# Binder variants against a Halobacterial output domain-containing protein

The target was the Halobacterial output domain-containing protein from Halobacteria.

Target sequence: MSETTTRVEKRLRSEHREVLDGLVACADAVVAEWASENGDWDEGDDESNEGDDESNEGDDESNEGDDESAAAWTTDRDSVVPALEHALDASGLLLHLPNVLADLVSVTGHPMPAPPVAAPPYVVVTSEGVLLRASLDGARLVVSLRVFAVEPDAETRYVRRDGVAVGVELR

Starting minibinder sequence: SFHVELVRAFLSGNKNELVERIKKGEIDVEKYSVETMSKKAKKKAEKMLKEEFKDDLGDAFNPDATVRELLRYAKKMAQ

All structures and changes in binding described here were computed, not measured.

## Trial 1: valine at 57, leucine at 73

The binder received valine in place of Leu57, which touched target Thr126 and Leu131, and leucine in place of Tyr73, which lay against target Val117 and Ala119. The pair greatly weakened predicted binding and was dropped. The smaller side chains kept only target Thr126 and Ala119, and binder Glu69 lost its hydrogen bond to the target's Val125 backbone. Poorer packing probably contributed, though neither swap was isolated.

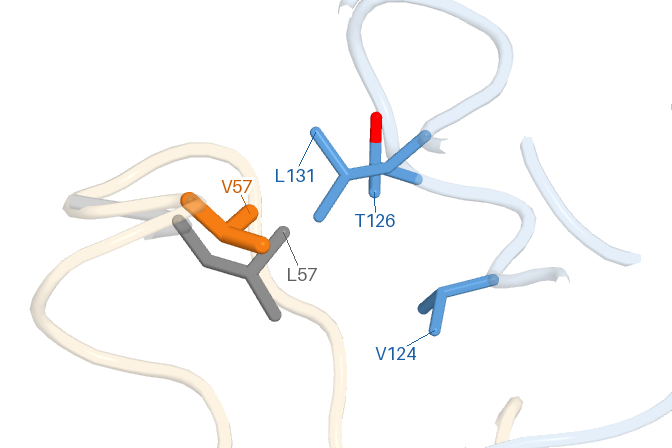
Valine (orange) in place of Leu57 (gray), with target Val124, Thr126 and Leu131 (blue). The close-ups each come from a single predicted structure, whose polar contacts are dashed; a bond that most other predictions lack is treated as absent in the text.

## Trial 2: arginine at 65

Arginine went in place of Ala65, a helix 4 residue touching target Val81. Grafting it onto the running best left the modelled grip about the same. Arginine reached target Pro82 and formed a salt bridge with Glu85, but contacts lost by the binder's loop may have offset this. Alanine stayed.

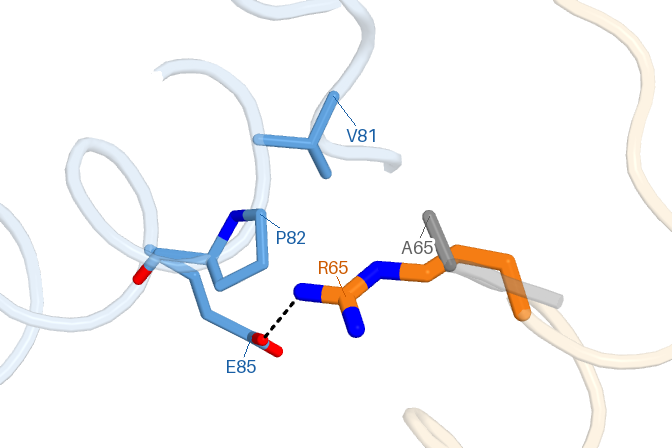
Arginine in place of Ala65, with target Val81, Pro82 and Glu85.

## Trial 3: aspartate at 69

Binder Glu69 touched target Pro120, Val124, Val125 and the similarly charged Glu85, and hydrogen-bonded to the Val125 backbone. With aspartate in its place, predicted binding was reduced. The shorter side chain still met target Pro120 but apparently could not reach the backbone, while the charge conflict remained.

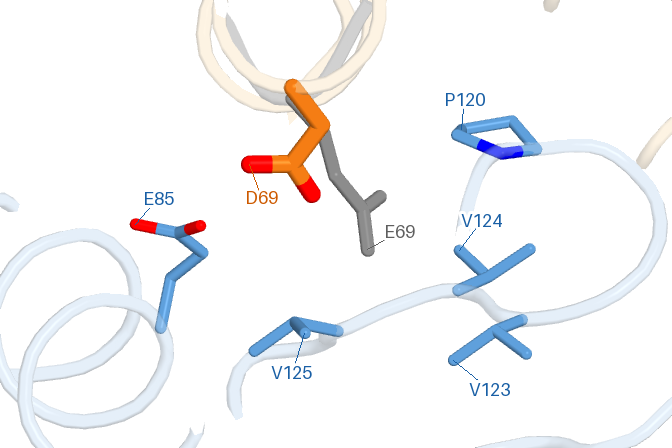
Aspartate in place of Glu69, with target Glu85, Pro120 and Val125.

## Trial 4: isoleucine at 69

Isoleucine in place of Glu69 removed the acid lying between target Glu85 and Val125. Once the binder acquired it, the modelled complex was far less stable. Isoleucine touched both residues but could not form the hydrogen bond, suggesting that this bond mattered more than relief from repulsion.

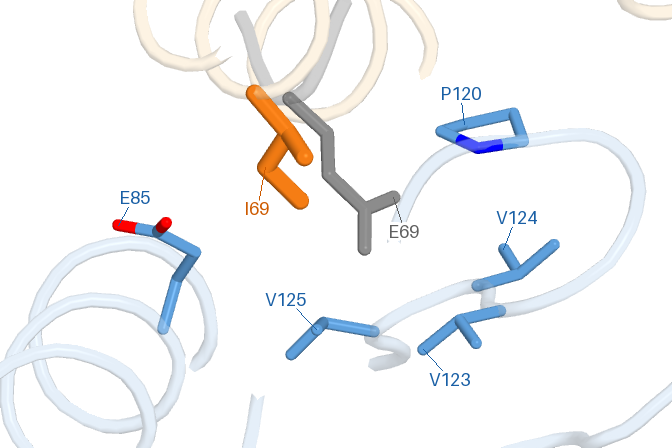
Isoleucine in place of Glu69, with target Glu85, Pro120 and Val125.

## Trial 5: threonine at 72

Threonine was tried in place of Arg72, which formed a salt bridge with target Glu85 and a hydrogen bond to the Ala118 backbone. Against the running best, the variant was predicted to bind about equally and was not kept. Threonine only grazed target Glu85 and Asp89, so the arginine's contacts seemed dispensable.

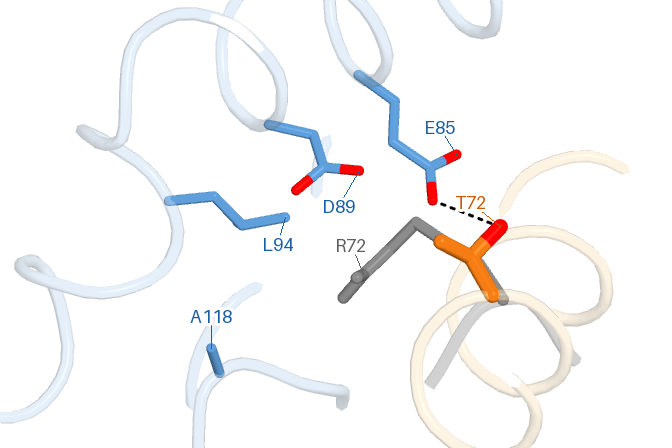
Threonine in place of Arg72, with target Glu85, Asp89 and Ala118.

## Trial 6: proline at 52

Binder Glu52, in helix 3, held target Arg133 through a salt bridge and a backbone hydrogen bond. Proline in its place came out behind the running best in the predictions. The hydrogen bond survived, but the salt bridge went, and binder Leu11 left target Pro121. Lost charge pairing or proline's strain on the helix could have been responsible.

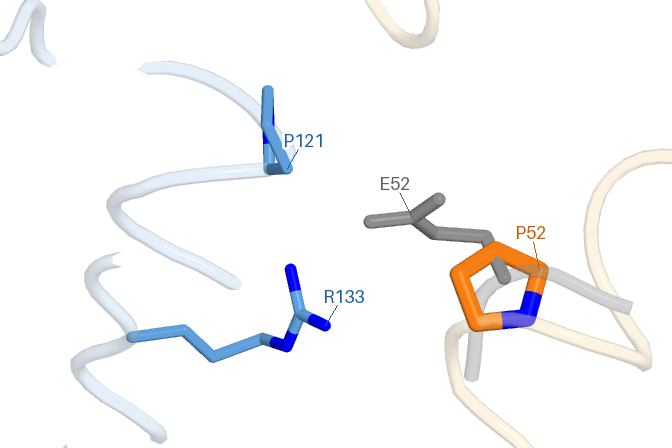
Proline in place of Glu52, with target Pro121 and Arg133.

## Trial 7: arginine at 73

Arginine in place of Tyr73 exchanged the ring covering target Val117 and Ala119 for a flexible, charged chain. The swap sharply weakened predicted binding. No reliable bound arrangement emerged, so contacts could not explain the result, although a charge plausibly suited this nonpolar patch poorly.

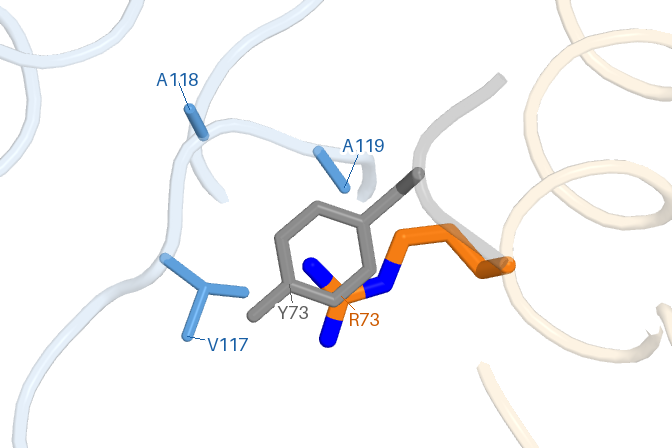
Arginine in place of Tyr73, with target Val117, Ala118 and Ala119.

## Trial 8: aspartate at 65

Aspartate went in place of Ala65, beside target Val81. Adding it to the running best improved the predicted grip, and it was carried forward. Aspartate kept that contact and formed a salt bridge with target Arg77, which also gained a hydrogen bond to the backbone of binder Ala60. Engaging target Arg77, which neither alanine nor arginine had done from this position, probably explained the gain.

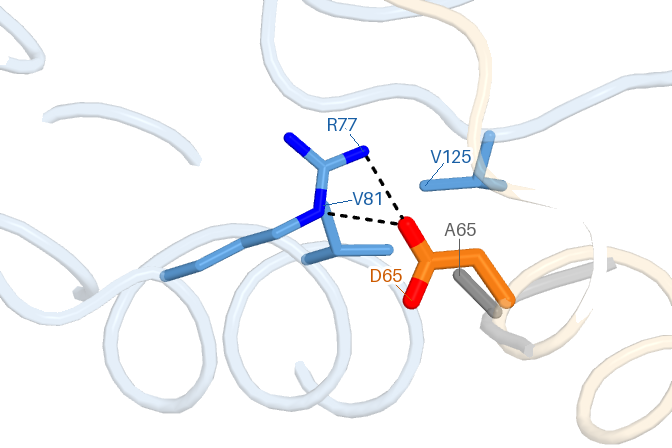
Aspartate in place of Ala65, with target Arg77 and Val81.

## Trial 9: glutamine at 69

Glutamine in place of Glu69 altered the side chain that bonded to the target's Val125 backbone next to Glu85. With this swap applied, predicted binding was enhanced, giving a new running best. The neutral amide preserved that bond and added one to target Glu85, which also formed a salt bridge with binder Arg68. Glutamine apparently offered glutamate's reach without its repulsion.

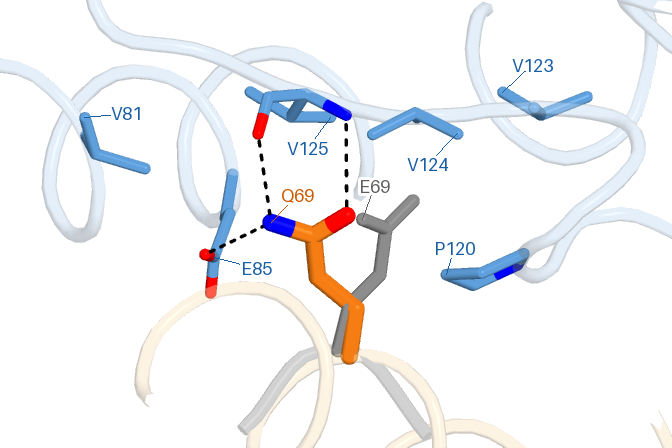
Glutamine in place of Glu69, with target Glu85, Pro120 and Val125.

## Trial 10: leucine at 68

Binder Arg68 now rested on target Pro82 and paired with Glu85. When the binder took leucine in its place, the computed complex was less stable. Leucine made no lasting contact, and binder Gln69 lost its hydrogen bond to target Glu85, suggesting that arginine supported a wider polar network.

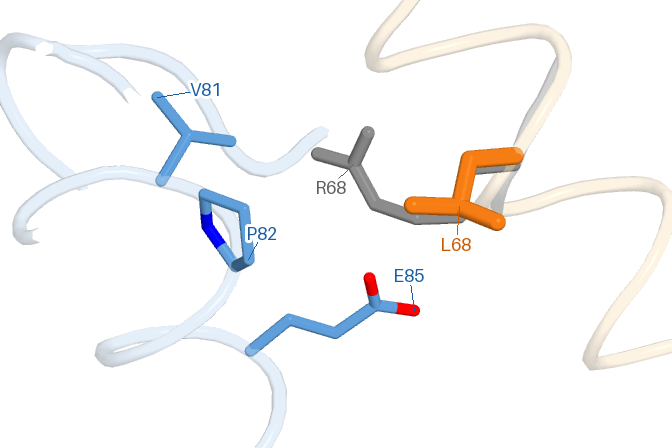
Leucine in place of Arg68, with target Pro82 and Glu85.

## Trial 11: valine at 10

Valine went in place of Phe10, which reached from helix 1 to target Ala119. Compared with the running best, the variant was predicted to bind more weakly. Valine merely brushed target Pro120 and Pro121, and binder Leu11 lost its hold on the latter. It was probably too small to fill the ring's space.

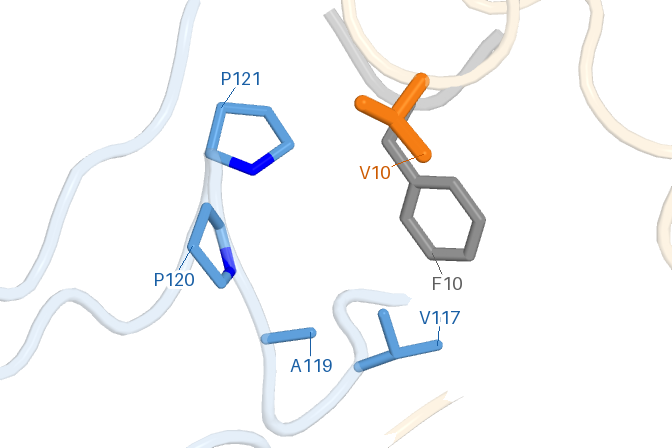
Valine in place of Phe10, with target Ala119, Pro120 and Pro121.

## Trial 12: glutamate at 62, threonine at 65

This trial combined glutamate in place of Asn62, which touched target Arg77, with threonine in place of Asp65, which paired with that arginine and touched target Val81. The variant fell behind the running best in predicted binding. Binder Glu62 took over the salt bridge, but Thr65 made only glancing contacts and Arg68 lost its bridge to target Glu85. Moving the charge into the loop seemingly did not compensate, though the swaps' effects were inseparable.

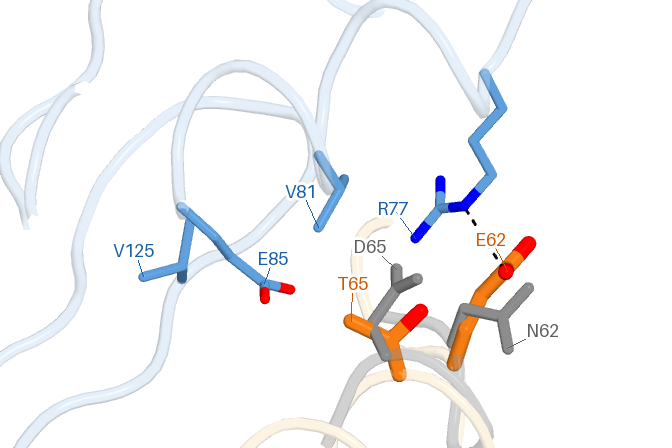
Threonine in place of Asp65 and glutamate in place of Asn62, with target Arg77, Val81 and Glu85.

## Trial 13: tryptophan at 53, lysine at 69

Tryptophan went in place of Phe53, which sat against target Pro121, Val124 and Arg133, and lysine in place of Gln69, which bonded to target Glu85 and Val125. Together they greatly weakened predicted binding. Tryptophan traded target Val124 for Pro120, while lysine touched only Pro120. The lost hydrogen bonds fitted earlier results at position 69, but the bulkier ring may also have contributed.

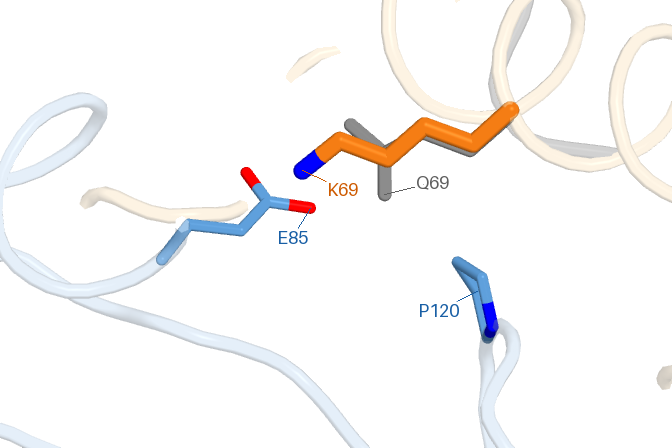
Lysine in place of Gln69, with target Glu85 and Pro120 and the old binder laid onto the new pose.

## Trial 14: alanine at 15, leucine at 60

The binder received alanine in place of Lys15, which touched target Val117, and leucine in place of Ala60, which touched target Glu128 and made backbone hydrogen bonds to Arg77 and Ser127. Grafting both onto the running best improved its modelled grip, and both were kept. Alanine had no steady partner, whereas leucine lay across target Thr126 and Glu128. Fuller loop packing was a plausible cause, but neither swap was tested alone.

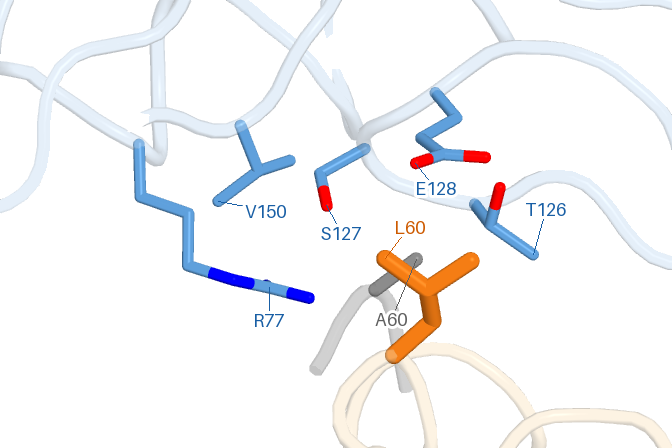
Leucine in place of Ala60, with target Arg77, Thr126, Ser127 and Glu128.

## Trial 15: leucine at 53, isoleucine at 67

Leucine went in place of Phe53, still against target Pro121, Val124 and Arg133, and isoleucine in place of Val67, which had no persistent target contact. With both applied, predicted binding was roughly maintained, and neither was adopted. Leucine kept target Pro121 and Arg133, while isoleucine stayed off the interface. A ring thus seemed unnecessary at 53, at least in this combination.

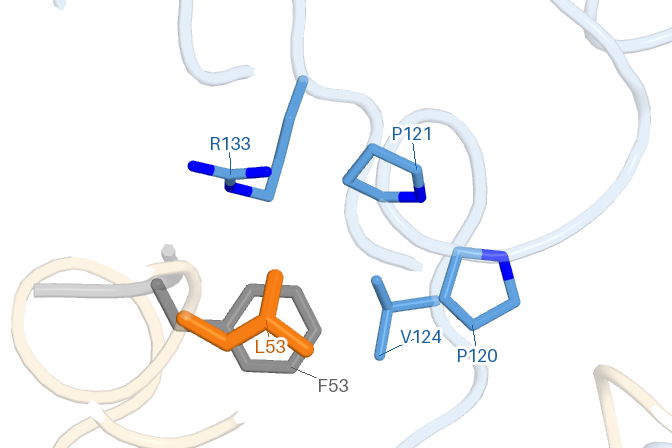
Leucine in place of Phe53, with target Pro121, Val124 and Arg133.

## Trial 16: aspartate at 52

Binder Glu52 now touched target Pro121 as well as holding Arg133. When the binder acquired aspartate in its place, the modelled complex was about as stable as before, and glutamate stayed. Aspartate lost the proline contact but retained the salt bridge and backbone hydrogen bond, so charge appeared to matter more than length.

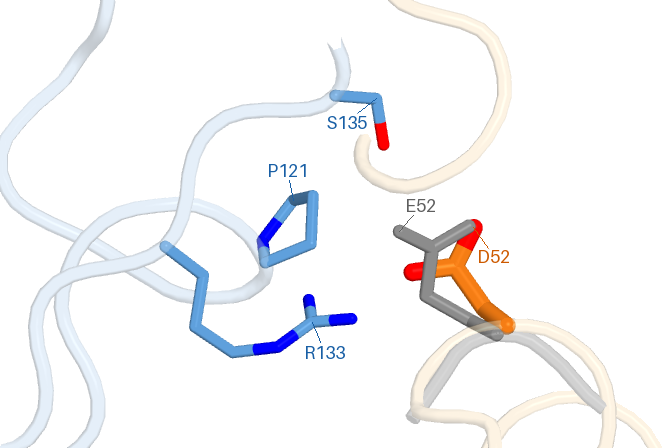
Aspartate in place of Glu52, with target Pro121 and Arg133.

## Trial 17: glutamate at 11

Glutamate was tried in place of Leu11, which leaned on target Pro121. It came out behind the running best in the predictions. Glutamate found no stable partner, and binder Phe10 lost target Ala119. A carboxylate probably preferred water to this nonpolar surface.

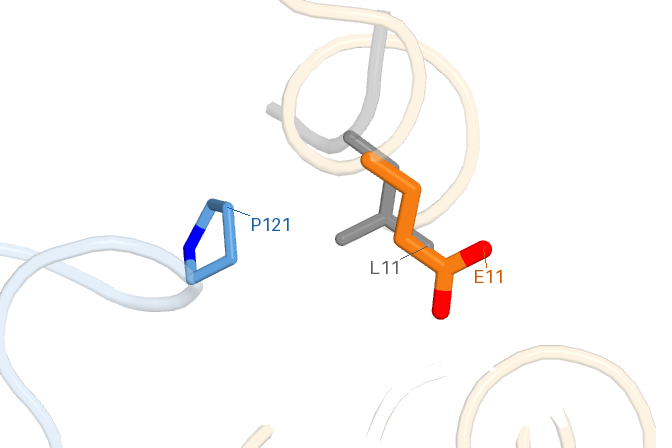
Glutamate in place of Leu11, with target Pro121.

## The combined swaps

The best design overall came from trial 14 and was predicted to bind far better than the start, with a confidently modelled interface. It carried alanine in place of Lys15, leucine in place of Ala60, aspartate in place of Ala65 and glutamine in place of Glu69.

Final sequence: SFHVELVRAFLSGNANELVERIKKGEIDVEKYSVETMSKKAKKKAEKMLKEEFKDDLGDLFNPDDTVRQLLRYAKKMAQ

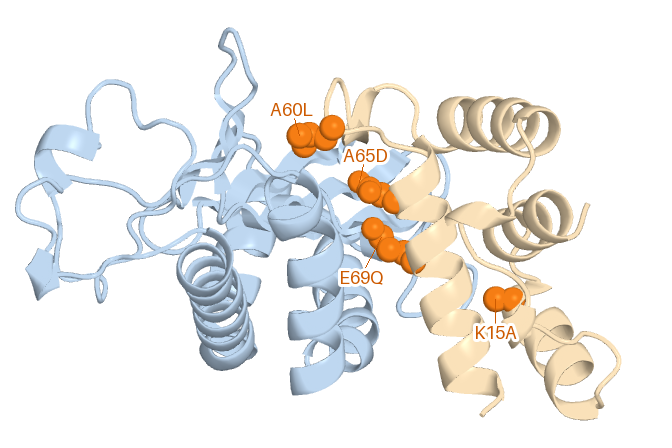
The final complex, with the target pale blue, the binder pale orange and side chains differing from the start as orange spheres.

The predictions favored large hydrophobic side chains, binder Phe10, Leu11 and Tyr73, over the target loop from Val117 to Pro121. They also favored glutamine at binder position 69, long enough to hydrogen-bond to the target's Val125 backbone and uncharged beside Glu85. Around these, they preferred complementary charges: binder Asp65 for target Arg77, binder Arg68 for target Glu85, and either acid at binder position 52 for target Arg133.

In the binder, Leu60 was favored together with Ala15, position 72 tolerated threonine, and position 53 accepted leucine alongside Ile67. The predictions argued against shrinking Phe10, shrinking Leu57 and Tyr73 together, placing charges like those tried at 11 or 73, putting proline at 52 or leucine at 68, and giving up the hydrogen bond from position 69 to the target backbone.